The target is the PRC-barrel domain-containing protein from Nostocales, and the binder is an antibody Fv; residues are numbered sequentially along each chain as shown.

Target sequence: MFSIGDYVLNQKTGHLGKVVGYGNSLANNVDITTLRVIVTETANSQKQVFIVEDEVSRWVRWSVV

Starting antibody, heavy chain and light chain: VH: EVQLQESGTELVKPGASVKISCKASGYLSEDDVIHWVKQRPEQGLEWIGYIIPYNGETKYNEKFKVKATLTADQSSSTAYMQLNSLTSEDSAVYFCKRANFLEVSANYWGQGTTLTVSS VL: DIELTQSPSSLSASLGGKVTITCKASQDISKYLGWYQHKPGKGPRLLIHYSYFLLPGIPSRFRGSGSGRDYSFSISNLEGGDIATYYCLQTHSGPTFGGGTKLEIK

Every structure here, and every favorable, unfavorable or neutral effect, is a computed estimate, not a measurement.

## Design 1: light-chain Y32E + Y50L

Light-chain Y32E in CDR-L1 and Y50L in CDR-L2 are tested together on the starting antibody. The pair is computed to be strongly unfavorable, so the starting antibody remains the best design so far. Before the change, light-chain Y32 hydrogen-bonds to the backbone of target R61, while light-chain Y50 rests against target L9, Q11 and V60 and hydrogen-bonds to Q11. Neither new side chain is placed reliably, so the replacement contacts cannot be read. Both mutations remove an aromatic ring and its hydroxyl, which may be part of the cost, but the two effects are not separated.

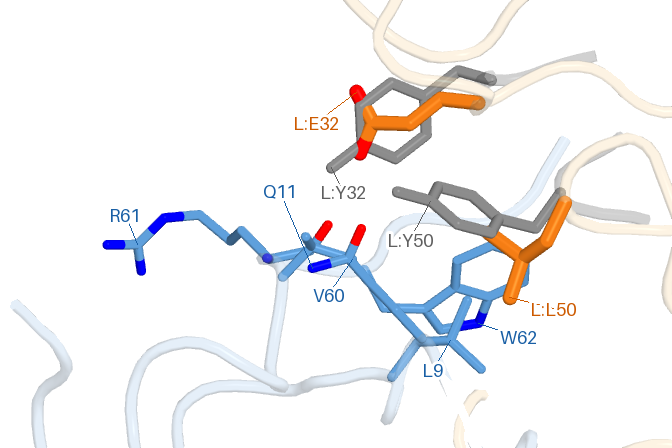
Light-chain Y32E + Y50L laid onto the earlier design's pose, with the old side chains in gray, the new ones in orange and target residues L9, Q11, V60, R61 and W62 in blue. The close-ups each come from a single predicted structure, whose polar contacts are dashed; the text counts only contacts that most of the models share.

## Design 2: heavy-chain F101M + L102T

These neighboring mutations, heavy-chain F101M and L102T, lie in CDR-H3. Together they are computed to be favorable, and the double mutant becomes the best design so far. Heavy-chain F101 contacts target Y7, S63 and V64, and its backbone hydrogen-bonds to W62. M101 keeps Y7 and V64 and touches W62, without that hydrogen bond. Heavy-chain L102 lies against target Y7, G17 and K18; T102 keeps Y7 and G17 and forms a backbone-to-backbone hydrogen bond with T40. Heavy-chain V33 and Y50 also gain contact with V64. One plausible reason is that small, polar threonine suits the surroundings of T40 better than leucine, though this design cannot divide the credit.

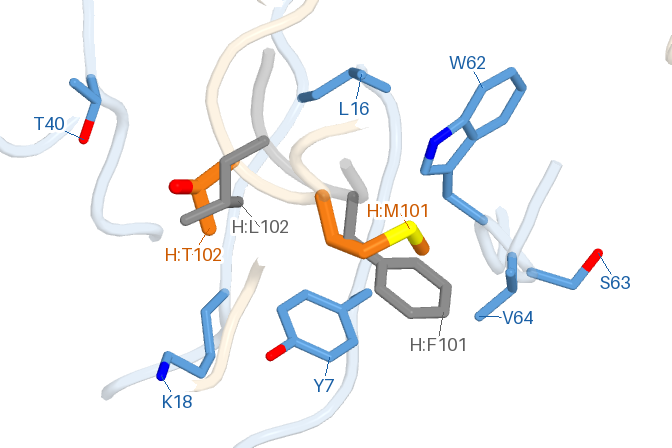
Heavy-chain F101M + L102T beside target residues Y7, L16, K18, T40, W62, S63 and V64.

## Design 3: light-chain F53I

Light-chain F53I replaces an aromatic residue in CDR-L2 with a smaller, branched aliphatic one. Alone, it is computed to be favorable, and it is carried forward. Light-chain F53 spreads over target Q11, K12, T13 and G14. I53 gives up K12 and T13, keeps Q11 and G14, and gains L9. Nearby, light-chain H49 regains contact with W62, and heavy-chain T102 adds a hydrogen bond to T40. A compact nonpolar side chain probably suits L9 better than a ring lying over the more polar K12 and T13.

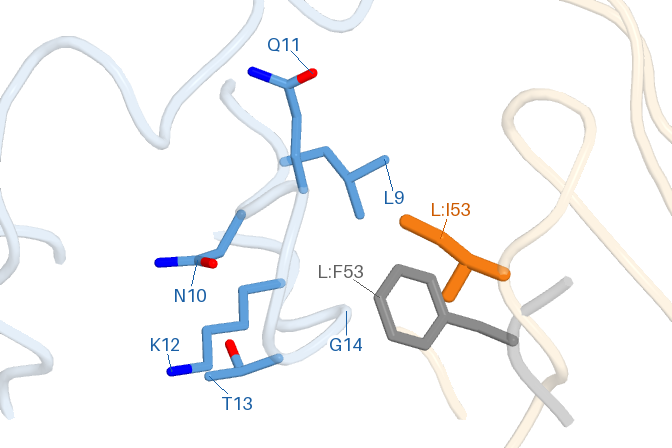
Light-chain F53I beside target residues L9, N10, Q11, K12, T13 and G14.

## Design 4: light-chain I53R

The same CDR-L2 position now receives a long, positively charged side chain, light-chain I53R. The prediction is strongly unfavorable, and I53 stays in the best design so far. Light-chain I53 makes nonpolar contact with target L9 and also touches Q11 and G14. R53 keeps G14 and hydrogen-bonds to the backbone of Q11 and K12, but loses L9. New hydrogen bonds therefore do not guarantee a gain: here they may not repay the lost nonpolar contact and the burden of placing a charge at this site.

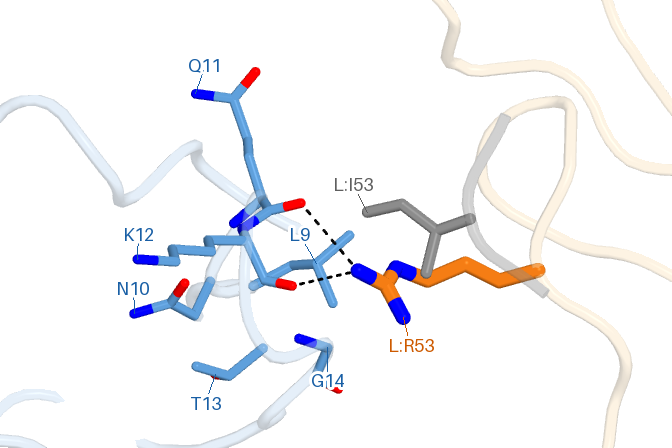
Light-chain I53R beside target residues L9, N10, Q11, K12, T13 and G14.

## Design 5: light-chain Y50G + I53F

Two CDR-L2 mutations are combined: light-chain Y50G removes a side chain, and I53F brings phenylalanine back. The combination is computed to be unfavorable, leaving the best design so far unchanged. Light-chain Y50 had covered target L9, Q11, V60 and W62; G50 leaves only slight contact with L9 and W62. F53 again reaches K12 and T13 but loses L9. Light-chain H49 also trades W62 for G14. Glycine has no side chain to fill the space left by tyrosine, a likely contributor, although the share due to I53F is unresolved.

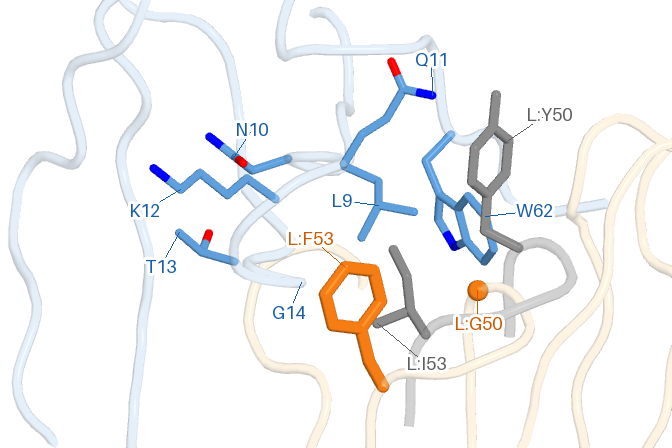
Light-chain Y50G + I53F beside target residues L9, N10, Q11, K12, T13, G14 and W62.

## Design 6: heavy-chain M101F

Heavy-chain M101F restores the original CDR-H3 phenylalanine while T102 remains in place. This single mutation is computed to be unfavorable, so M101 is retained. Heavy-chain M101 touches target Y7, W62 and V64; F101 keeps Y7 and V64 but loses W62, and heavy-chain V33 also loses V64. The flexible, unbranched methionine may fit this mixed aromatic and aliphatic patch better than a rigid ring. The result also supports a favorable contribution from M101 in the earlier double mutant.

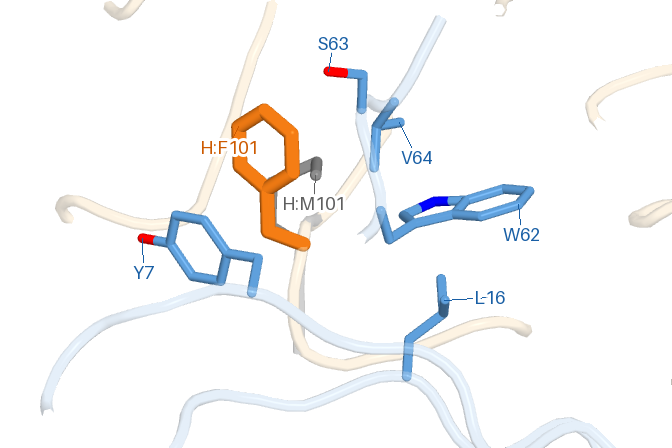
Heavy-chain M101F beside target residues Y7, L16, W62, S63 and V64.

## Design 7: heavy-chain D31W + light-chain P95F

One mutation falls in each chain: heavy-chain D31W in CDR-H1 and light-chain P95F in CDR-L3. Their combined effect is computed to be strongly unfavorable, and neither is carried forward. Heavy-chain D31 forms a salt bridge with target K18 and both touches and hydrogen-bonds to Y7. W31 reaches Y7, G17, K18 and I38, yet has no negative charge to pair with K18. In the light chain, P95 touches V65, whereas F95 extends to S63, V64 and V65 as Y32 and Y50 lose W62. The lost salt bridge probably matters, but the share of each mutation is unknown.

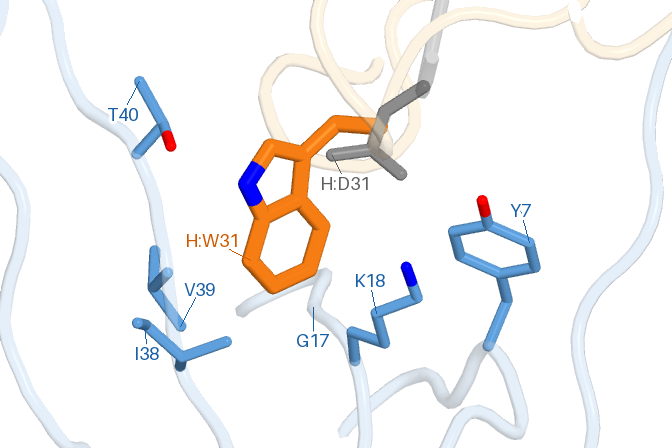
Heavy-chain D31W beside target residues Y7, G17, K18, I38, V39 and T40.

## Design 8: heavy-chain E103Q + light-chain H49F

Heavy-chain E103Q in CDR-H3 is paired with light-chain H49F, a framework mutation. The pair is computed to be unfavorable, and the best design so far stands. Heavy-chain E103 lies against target T40 and E41 and hydrogen-bonds to both the side chain and backbone of T42. Q103 keeps T40 and the T42 side-chain bond but loses the backbone bond and E41. Light-chain F49 keeps H49's contacts with L9 and W62. Elsewhere, heavy-chain T102 loses its hydrogen bond to T40, and light-chain Y32 loses contact with R61. The weaker hydrogen bonding of Q103 is a plausible cause, not an isolated one.

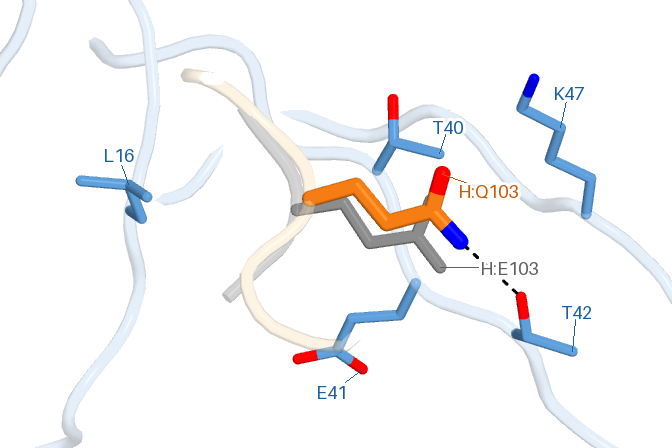
Heavy-chain E103Q beside target residues L16, T40, E41, T42 and K47.

## Design 9: heavy-chain Y50L + light-chain P95G

Heavy-chain Y50L in CDR-H2 and light-chain P95G in CDR-L3 both lie near target V65. Together they are computed to be favorable, and both enter the best design so far. Heavy-chain L50 keeps Y50's contacts with V64 and V65, while light-chain G95 has only marginal contact with V65, which P95 had touched more fully. Heavy-chain K59 gains contact with V64. Aliphatic leucine is a natural match for two valines, so it may contribute, but the design does not show which mutation brings the gain.

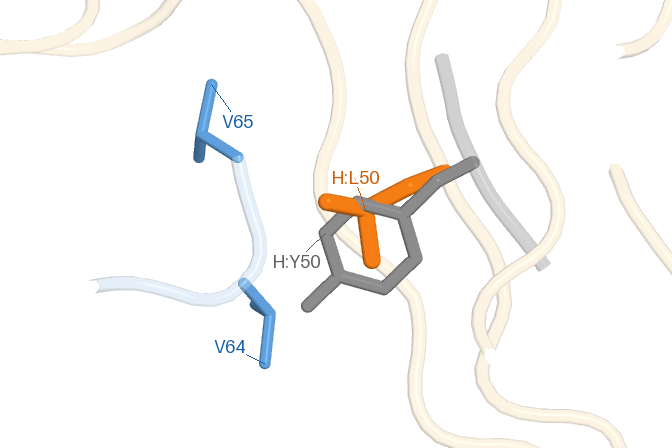
Heavy-chain Y50L beside target residues V64 and V65.

## Design 10: light-chain Y50W + Y52I

Two CDR-L2 tyrosines change here, through light-chain Y50W and Y52I. The prediction for the pair is unfavorable, so both tyrosines stay. W50 still covers target L9, Q11, V60 and W62, just as Y50 does. The clearer loss is at light-chain position 52: Y52 hydrogen-bonds to the backbone of Q11, whereas I52 makes no steady contact with the target. Isoleucine's side chain cannot form that bond, a likely part of the penalty. The pairing leaves the effect of Y50W itself uncertain.

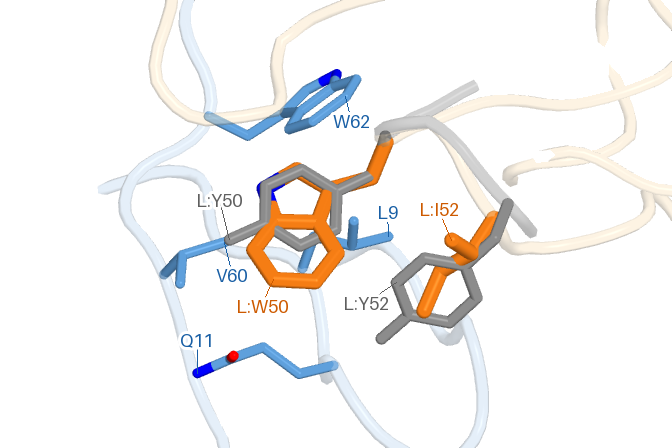
Light-chain Y50W + Y52I beside target residues L9, Q11, V60 and W62.

## Design 11: heavy-chain V33W + light-chain Y32W

Tryptophan enters both chains, as heavy-chain V33W in CDR-H1 and light-chain Y32W in CDR-L1. Together these mutations are computed to be strongly unfavorable, and the best design so far is unchanged. Heavy-chain V33 touches target V64; W33 touches Y7 instead. Around it, heavy-chain H35 loses its hydrogen bond to the V64 backbone, and L50 and M101 lose V64. Light-chain W32 gains L9, V60 and R61 contacts and keeps W62, but loses Y32's hydrogen bond to the R61 backbone. The bulk of W33 may disturb the V64 contacts, though either mutation could carry the larger cost.

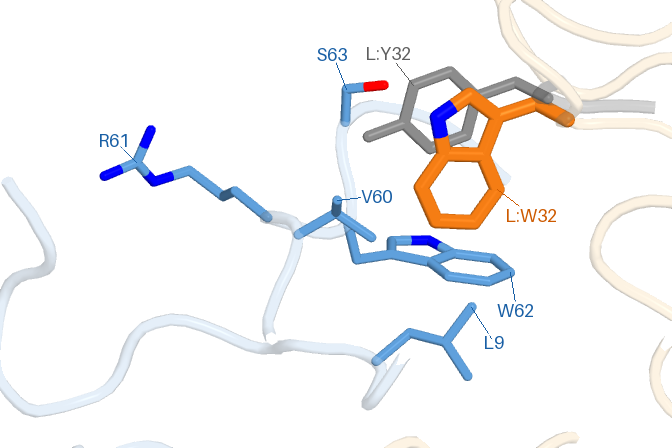
Light-chain Y32W beside target residues L9, V60, R61, W62 and S63.

## Design 12: heavy-chain E103R

Heavy-chain E103R reverses the charge at a CDR-H3 position. On its own, it is computed to be unfavorable, and E103 remains. Heavy-chain E103 contacts target T40 and E41 and makes two kinds of hydrogen bond to T42, to its side chain and to its backbone. R103 keeps only the T40 contact and brings its positive charge close to K47. Repulsion between like charges, added to the lost hydrogen bonds, is a reasonable explanation.

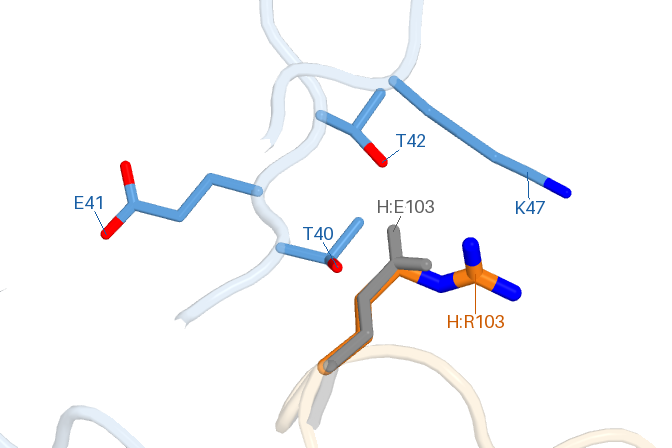
Heavy-chain E103R beside target residues T40, E41, T42 and K47.

## Design 13: heavy-chain M101F + E103K

Two CDR-H3 positions change at once: heavy-chain M101F brings in an aromatic ring, and E103K reverses a charge. The result is computed to be strongly unfavorable, and neither mutation is kept. In the best design so far, M101 touches target Y7 and V64, while E103 contacts T40 and E41 and hydrogen-bonds to T42. Neither replacement has a dependable modelled position, so its contacts cannot explain the result. Lysine's positive charge may be unwelcome near K47, but this pair does not isolate it.

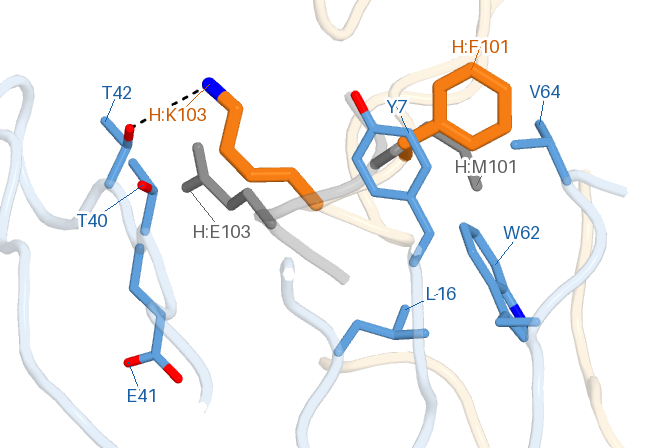
Heavy-chain M101F + E103K beside target residues Y7, L16, T40, E41, T42, W62 and V64.

## Design 14: heavy-chain M101F

Heavy-chain M101F is now tested alone, with L50 and light-chain G95 present. It is computed to be strongly unfavorable, and M101 stays. The direct contacts do not explain this, since F101 touches target Y7 and V64 just as M101 does. The visible differences are nearby: heavy-chain T102 gains Y7, L50 loses V65, and K59 loses V64. The rigid ring may fit less well among its neighbors than flexible methionine, but the size of the penalty remains partly unexplained.

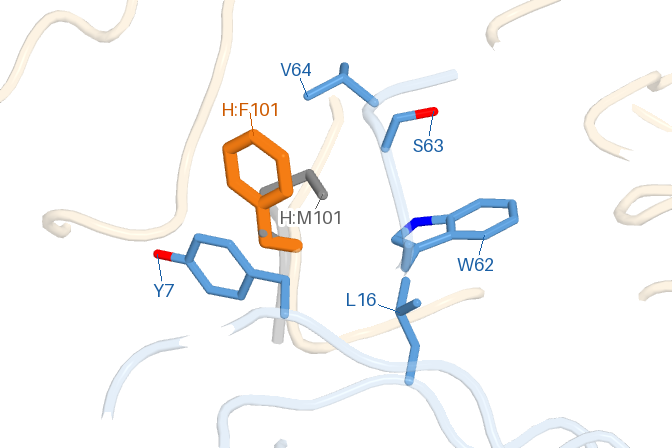
Heavy-chain M101F beside target residues Y7, L16, W62, S63 and V64.

## Design 15: heavy-chain V104A + light-chain G94E

Heavy-chain V104A trims a CDR-H3 side chain, while light-chain G94E adds a charged one in CDR-L3. The pair is computed to be neutral, so the best design so far is left as it was. Heavy-chain V104 contacts target L16; A104 only grazes L16 and G14. Light-chain residue 94 stays at the edge of V65 with either glycine or glutamate. These modest contacts may explain the small net effect, although opposing effects could also cancel.

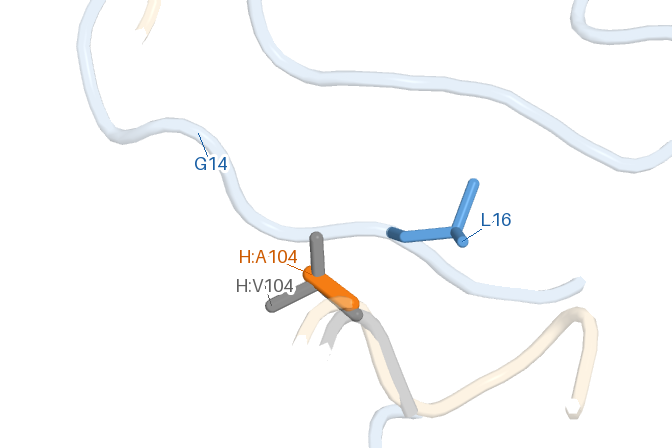
Heavy-chain V104A beside target residues G14 and L16.

## The overall best design

The overall best design carries heavy-chain Y50L + F101M + L102T and light-chain F53I + P95G, and is computed to be strongly favorable relative to the starting antibody.

Final antibody, heavy chain and light chain: VH: EVQLQESGTELVKPGASVKISCKASGYLSEDDVIHWVKQRPEQGLEWIGLIIPYNGETKYNEKFKVKATLTADQSSSTAYMQLNSLTSEDSAVYFCKRANMTEVSANYWGQGTTLTVSS VL: DIELTQSPSSLSASLGGKVTITCKASQDISKYLGWYQHKPGKGPRLLIHYSYILLPGIPSRFRGSGSGRDYSFSISNLEGGDIATYYCLQTHSGGTFGGGTKLEIK

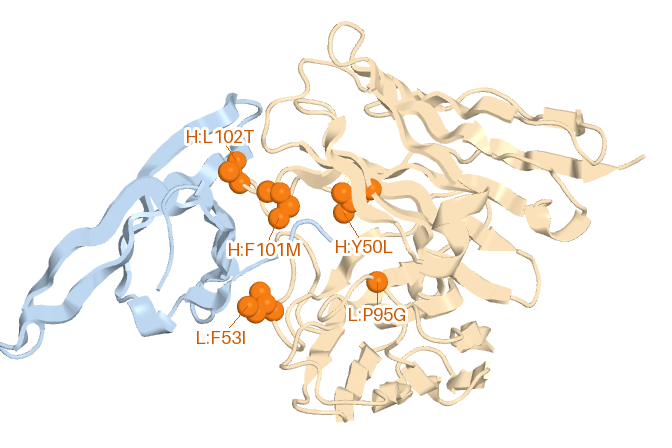
The whole final complex, with the target in pale blue, the binder in pale orange and the side chains that differ from the start as orange spheres.

## What this target wants from a binder

The predictions favor acidic heavy-chain residues opposite target K18, where E30 and D31 form salt bridges; D31W fares badly, though only in a pair, and E30 is untested. At heavy-chain 101, they favor methionine over phenylalanine in two separate single tests. T102 suits the T40 region, but its own contribution is not isolated. At heavy-chain 103, glutamate is preferred for its bonds to T42; positive charge near K47 is best avoided.

Around target V64 and V65, the predictions favor modest aliphatic side chains, such as heavy-chain V33 and L50, with doubt because both positions were changed only in pairs. Heavy-chain 104 appears more tolerant.

On the light chain, tyrosines at 32, 50 and 52 are the safer choice: every replacement tried falls in an unfavorable pair, though no single effect is isolated. At light-chain 53, compact, nonpolar isoleucine is favored over phenylalanine, and arginine is to be avoided. Glycine at light-chain 95 is acceptable in the best design, but its separate value is unknown.